Client: The target is a dithiol-disulfide isomerase from Gallibacterium: MSKTAENQTYPLYQNSWVVRQSDPGEEGARNHLFETVYVQLDAHYNGTALSFHFSRKVEDKVEFSQQFNDLETLFKFLGESLDPVSLGLLGVKIGELNAQLGK

The starting design is a 93-residue minibinder: NSPVEFVYYFVKGFIDRFKKQYKKLKTDKEKSEFVLSSAEAMAIFVKFFREKVPSPKVAKALKKVAKLSKKTFVFYAPSEDVKAEVRRILDAA

This is the structural model for those sequences.
Amino acid sequence: MSKTAENQTYPLYQNSWVVRQSDPGEEGARNHLFETVYVQLDAHYNGTALSFHFSRKVEDKVEFSQQFNDLETLFKFLGESLDPVSLGLLGVKIGELNAQLGK
Amino acid sequence: NSPVEFVYYFVKGFIDRFKKQYKKLKTDKEKSEFVLSSAEAMAIFVKFFREKVPSPKVAKALKKVAKLSKKTFVFYAPSEDVKAEVRRILDAA
Repeated sequence: MSKTAENQTYPLYQNSWVVRQSDPGEEGARNHLFETVYVQLDAHYNGTALSFHFSRKVEDKVEFSQQFNDLETLFKFLGESLDPVSLGLLGVKIGELNAQLGK
Repeated sequence: NSPVEFVYYFVKGFIDRFKKQYKKLKTDKEKSEFVLSSAEAMAIFVKFFREKVPSPKVAKALKKVAKLSKKTFVFYAPSEDVKAEVRRILDAA
């Protein structure tokens, strides 16, 4: 079965957690300030190739964003960021998508 | 990339990451846990990828990378009990 989809986005990984915020150098920073950190990895298919976008946000502010156009650099980055089991599961998900679209 | 190329790129990255992170570990407990979780993760990849991308060429590649991963993790395992468990995990994959 051929792949004909163009400009598709596939969510691959999402996580979020709450952190306690303190201002650097300010004495008596309140322990009641809480912010949510979000991480997300998406694949984008442009009709010919897959690319990948990783982002980290604190509340609505983008703290880090990077695009990856090849698997070697993507997996090097992910290997530094994820536990082994999460990386294994994500490898299956990315590999399945690659097989469905990369013919 | 073909599915077979994908398998090799993924496993190369996984092993490179394993070696880098292993160097940072200080205790046999940490090393054992990391070796075992890494073996389990590779077994998960091998088992599920075979199901999701059924192909004789992929199955052959997965068998090869499971054997290579087993040899690697056995080498890094700090005790005979951990080596045996790595073998059990990856032989079942």

How does it sit?

Consultant: Two binder helices lie against a mostly helical patch. On the first, F6, F10 and F14 cover target residues including F75, L87 and G91. On the second, A41, I44, F45, F48 and F49 follow the target from P84 to G95. All structures and outcomes here are computed predictions of the interface, not measurements.

Client: In the first trial, does F6Q make the binder hold more tightly or more loosely?

Consultant: Far more loosely, by prediction. F6 lies against the target's L71, F75, G91, I94, G95 and N98, and the variant has no reliable pose. Polar glutamine may replace that broad ring poorly here.

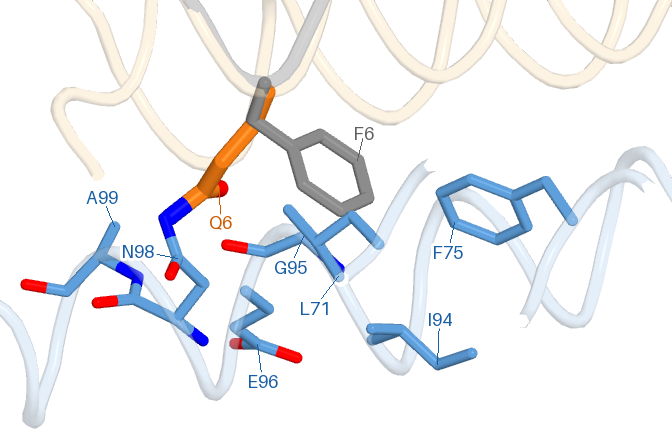
F6Q overlaid on the earlier pose near target L71, F75 and N98, with the old side chain gray, the new orange and target residues blue. Here and below, any dashes link polar atoms that lie close in one sampled model; a bond that most other predictions lack is treated as absent in the text.

Client: Is Y9L, on the first helix, better, worse or equivalent?

Consultant: A better predicted binder. Tyrosine only grazes the target's F75, and leucine grazes L71 and F75, so the contacts hardly explain the gain. This variant becomes the current lead.

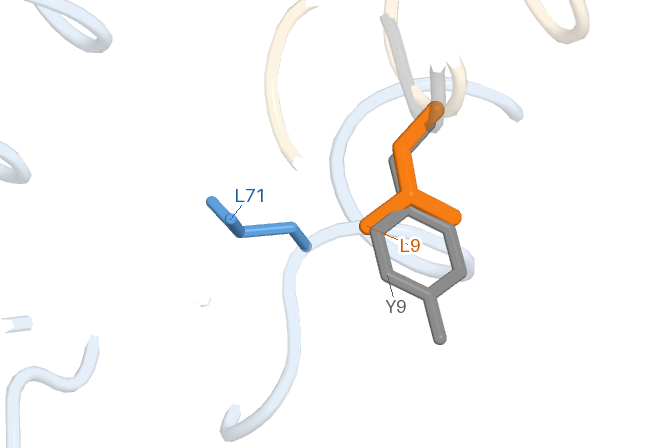
Y9L beside target L71.

Client: Suppose F6Q goes in on top of Y9L. What happens?

Consultant: Binding is expected to weaken greatly. The ring's packing around target F75 and I94 is given up, and again no dependable pose emerges.

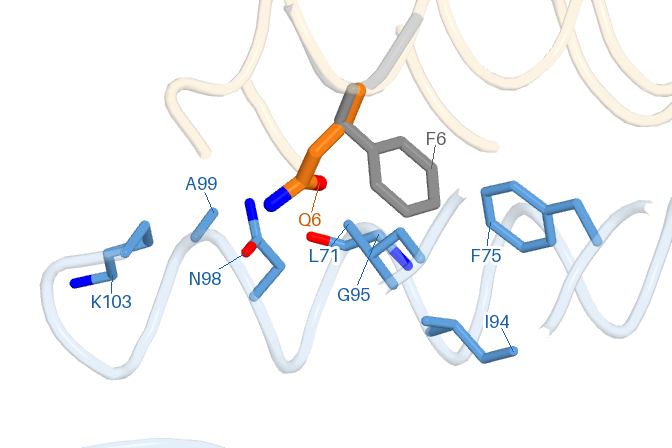
F6Q overlaid on the earlier pose near target L71, F75 and I94.

Client: Does A41V bind more tightly or more loosely than the current lead?

Consultant: Much more loosely, as modelled. The binder's A41 sits against target P84 and V85. The variant cannot be placed with confidence, perhaps because branched valine needs too much room.

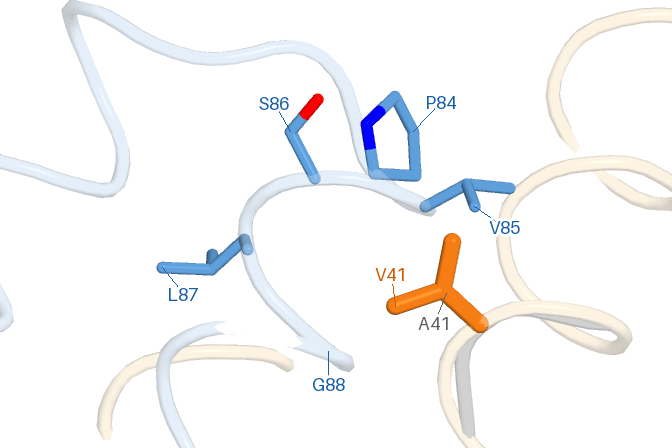
A41V overlaid on the earlier pose near target P84, V85 and G88.

Client: How does F6L rate?

Consultant: A far worse predicted binder, with no trustworthy pose. Leucine is hydrophobic too, but may lack the ring's reach from target L71 to N98.

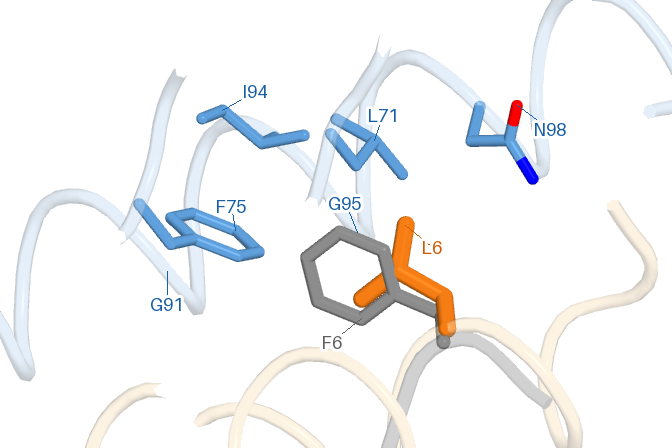
F6L among target L71, F75, I94 and N98.

Client: What would N1Y, at the binder's tip, do?

Consultant: It would weaken predicted binding. The backbone hydrogen bond to target N98 remains and tyrosine adds packing against L71, so the contacts leave the loss unexplained.

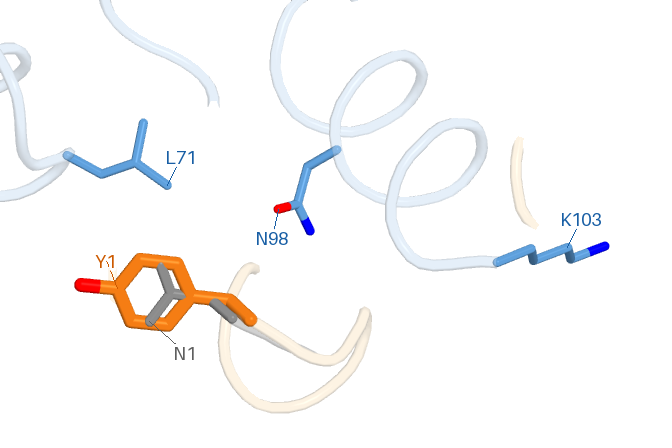
N1Y near target L71, N98 and K103.

Client: Tighter or looser with F45I?

Consultant: Far looser, in the prediction. The binder's F45 rests on target G91 and V92, while the variant's placement is uncertain. Glycine leaves backbone exposed, which probably suits a flat ring better than a branched chain.

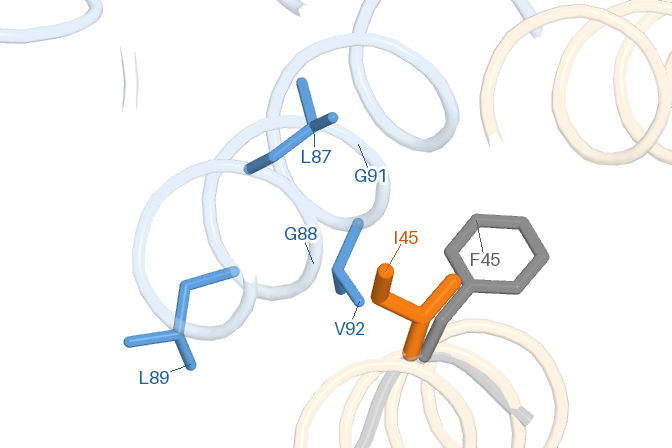
F45I overlaid on the earlier pose near target G88, G91 and V92.

Client: Evaluate F48I: better, worse or equivalent?

Consultant: About equivalent, as computed. Isoleucine keeps the contact with target V92 and loses L89, suggesting that this ring is dispensable. The current lead stays.

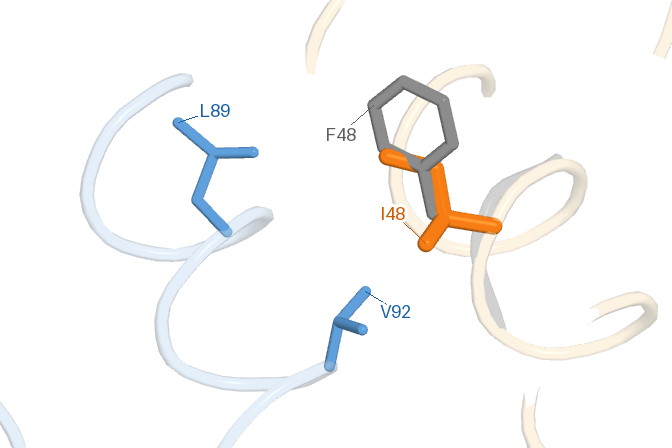
F48I beside target L89 and V92.

Client: Suppose the edit is F45L.

Consultant: Predicted binding would fall sharply, with no convincing pose. Like isoleucine, leucine seems unable to replace the ring over target G91 and V92.

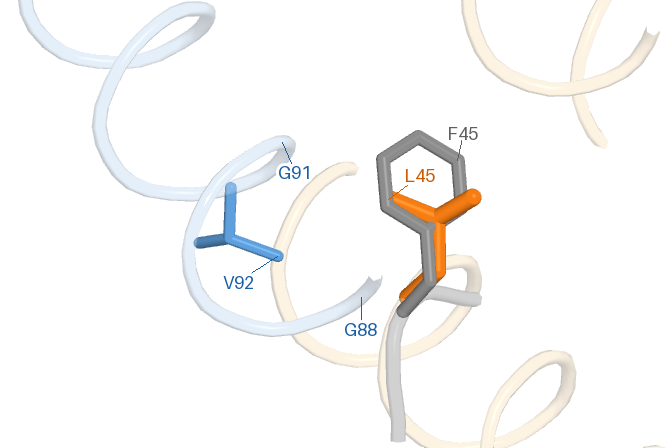
F45L near target G88, G91 and V92.

Client: Do F10V and F48Y together tighten or loosen binding?

Consultant: They are predicted to loosen it greatly, leaving the pose unresolved. F10 covers target F75, L87 and G91, and F48 meets L89 and V92. Small valine could leave a hollow, but tyrosine's added hydroxyl may also matter.

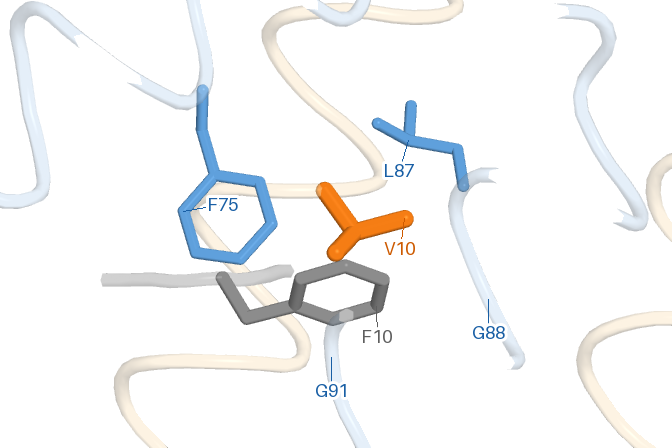
F10V near target F75, L87 and G91.

Client: What is the verdict on F6I with F45V?

Consultant: A much worse binder by prediction, without a credible pose. Both rings flanking target G91 give way to smaller, branched chains, and their shares of the loss cannot be separated.

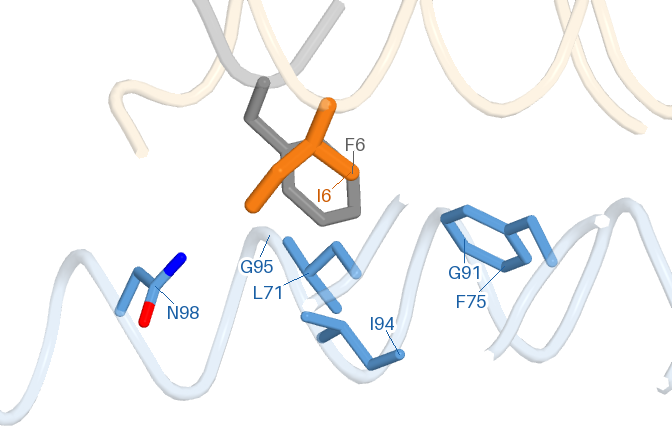
F6I among target L71, F75, G91 and I94.

Client: What would happen with F6M?

Consultant: Modelled binding would drop steeply. Methionine still reaches target F75, G91, I94 and G95, but loses L71 and N98. A flexible chain probably fills this site less completely than the ring.

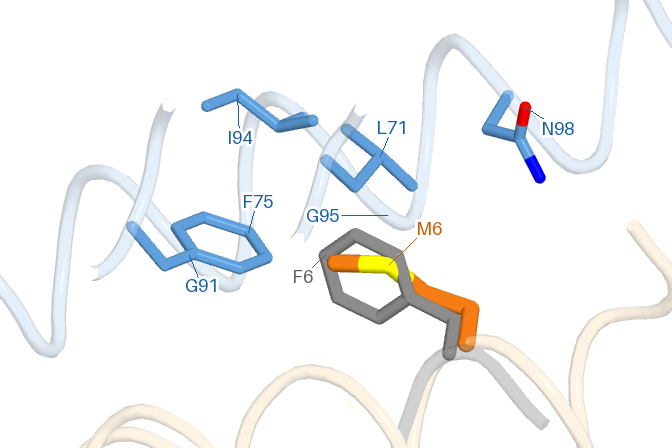
F6M among target L71, F75, I94 and N98.

Client: Is K52M tighter or looser?

Consultant: Much looser, as computed, and no firm pose emerges. K52, on the binder's second helix, lies against target E96. Methionine removes a positive charge that plausibly complements that glutamate.

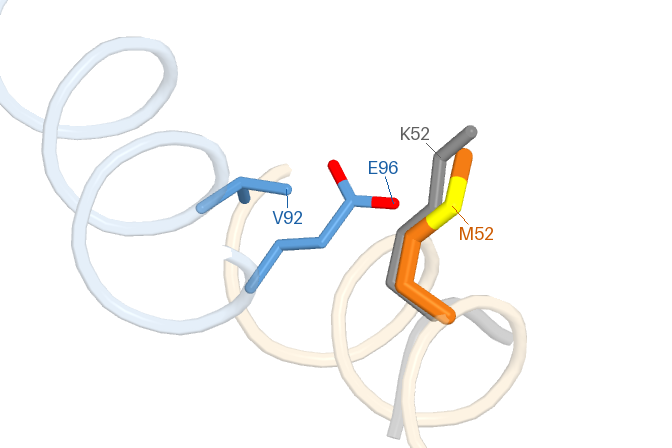
K52M near target V92 and E96.

Client: How does A41G compare?

Consultant: A better predicted binder. Glycine only brushes target P84, V85 and G88, while binder E40 gains contact with V85 and binder F48 loses L89. Removing the methyl group may let the helix settle more comfortably. The current lead now carries Y9L and A41G.

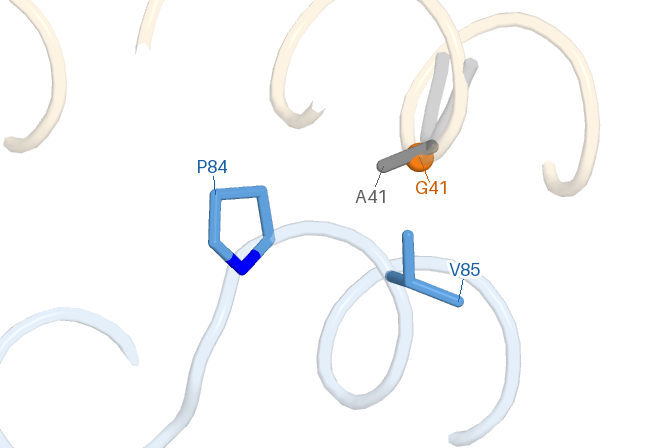
A41G beside target P84 and V85.

Client: Suppose V53N goes into the loop after the second helix.

Consultant: Little change is expected. Valine touches target A99, whereas asparagine finds no steady partner. Binder F48 and F49 gain contacts with E96 and V92 respectively, but N1 and F6 lose theirs with target N98, and F6 also leaves G91. These shifts may cancel, and the edit is not kept.

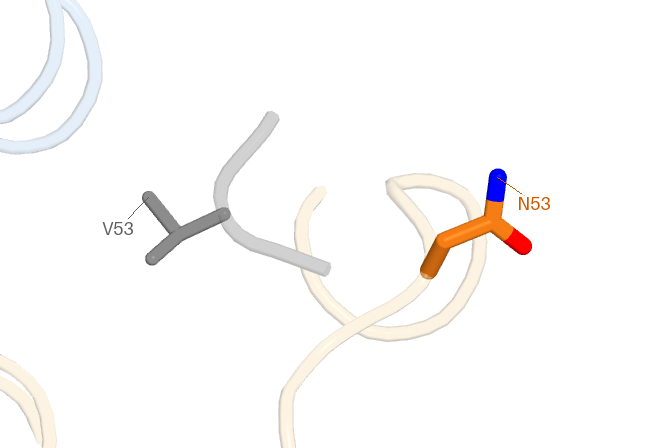
V53N, with the earlier binder overlaid on the new pose and no target residue close enough to draw.

Client: Do L9N and S37Y together bind more tightly or more loosely?

Consultant: More loosely, by prediction. In the current lead, L9 rests against target L71, a contact asparagine loses. Tyrosine meets P84 as serine does, and binder I44 and F49 pick up V85 and V92. Losing leucine's hydrophobic contact may outweigh this, but neither edit is tested alone.

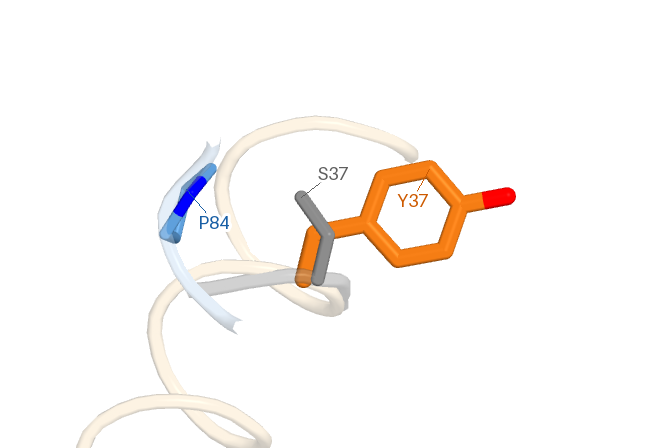
S37Y beside target P84.

Client: Evaluate G41L.

Consultant: A far worse predicted binder, with no reliable placement. Glycine skims target P84, V85 and G88, and leucine probably crowds them. That fits the ranking here: glycine, then alanine, with valine and leucine far behind.

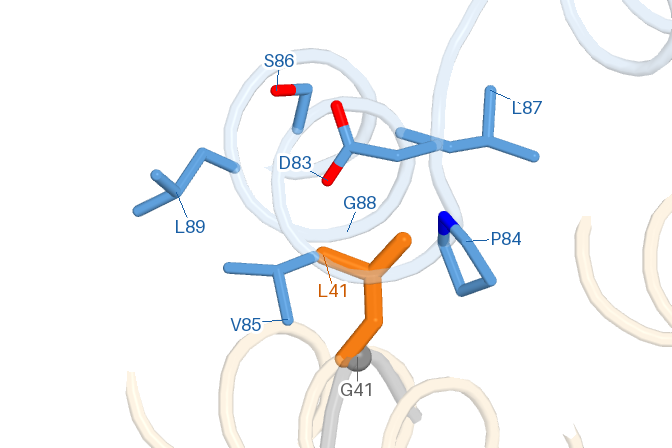
G41L overlaid on the earlier pose near target P84, V85 and G88.

Client: What if F6Q and F48G are introduced together?

Consultant: Predicted binding would improve, and both join the current lead. Q6 covers less than the ring, but touches target L71 and hydrogen-bonds to N98. G48 only grazes V92, where F48 rests fully. Elsewhere, binder K52 forms a salt bridge with E96, L9 reaches E72, and F45 trades V92 for G88, while N1 loses its bond to N98 and S37 leaves P84.

F6Q alone fares badly in both earlier trials, so context matters. Glycines at binder positions 41 and 48 may allow a seating that suits glutamine, but neither new edit can take the credit alone.

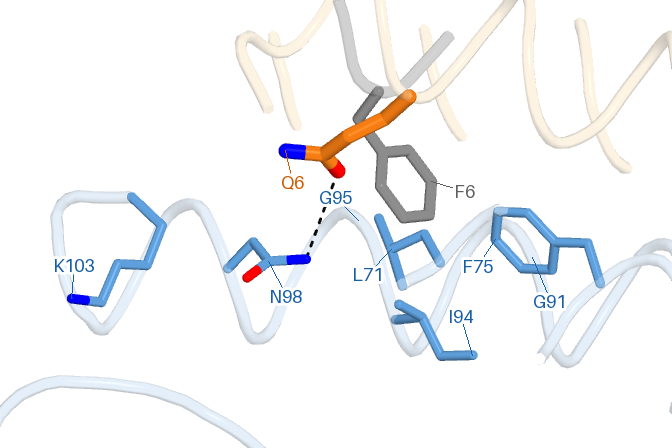
F6Q among target L71, F75 and N98.

Client: Tighter or looser with R17G, on the first helix?

Consultant: Tighter, as modelled, so it is kept. Arginine lies against target G79 and hydrogen-bonds to its backbone, while glycine scarcely reaches G79 and E80. Binder Q21 gains a hydrogen bond to the backbone of target L82, possibly because the long arginine is out of its way.

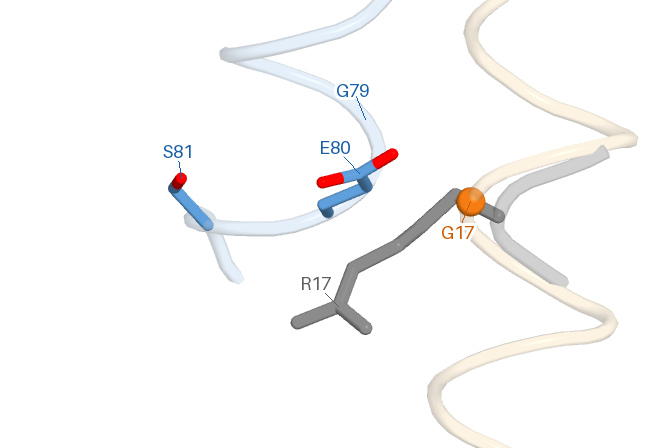
R17G near target G79, E80 and S81.

Client: Which design is best overall?

Consultant: The one carrying F6Q, Y9L, R17G, A41G and F48G. It is predicted to bind far better than the start, with a confidently modelled interface: NSPVEQVYLFVKGFIDGFKKQYKKLKTDKEKSEFVLSSAEGMAIFVKGFREKVPSPKVAKALKKVAKLSKKTFVFYAPSEDVKAEVRRILDAA

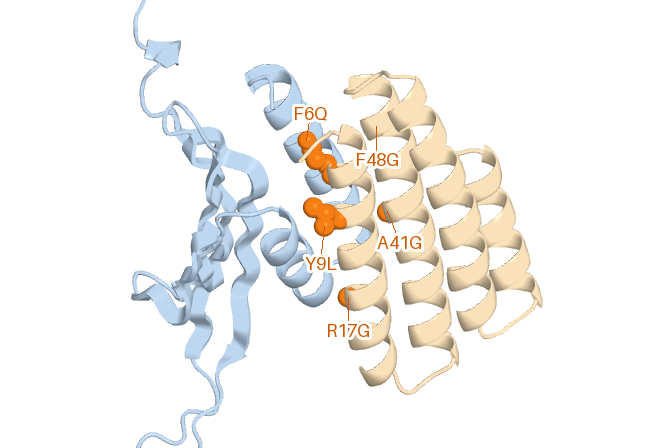
The final complex, with the target pale blue, the binder pale orange and side chains that differ from the start as orange spheres.

Client: What does this target want from a binder?

Consultant: The predictions favor hydrophobic cover for its glycine-rich helix. Binder F10 lies over F75, L87 and G91, and F45 over G88 and G91, where aliphatic replacements do badly. Binder F14, F34, I44 and F49 extend that cover, though no trial varies them.

Around the edge, they favor polar partners: a positive K52 for target E96, K20 for E80, and Q21 for the backbone of G79 and L82. At binder position 9, they prefer leucine to tyrosine. Position 6 prefers phenylalanine among single edits, with glutamine succeeding only alongside G41 and G48.

They also favor glycine at binder positions 17 and 41, apparently for clearance. They argue against bulk at 41, methionine in place of the charge at 52, and removing the ring at 6 or 45 on its own.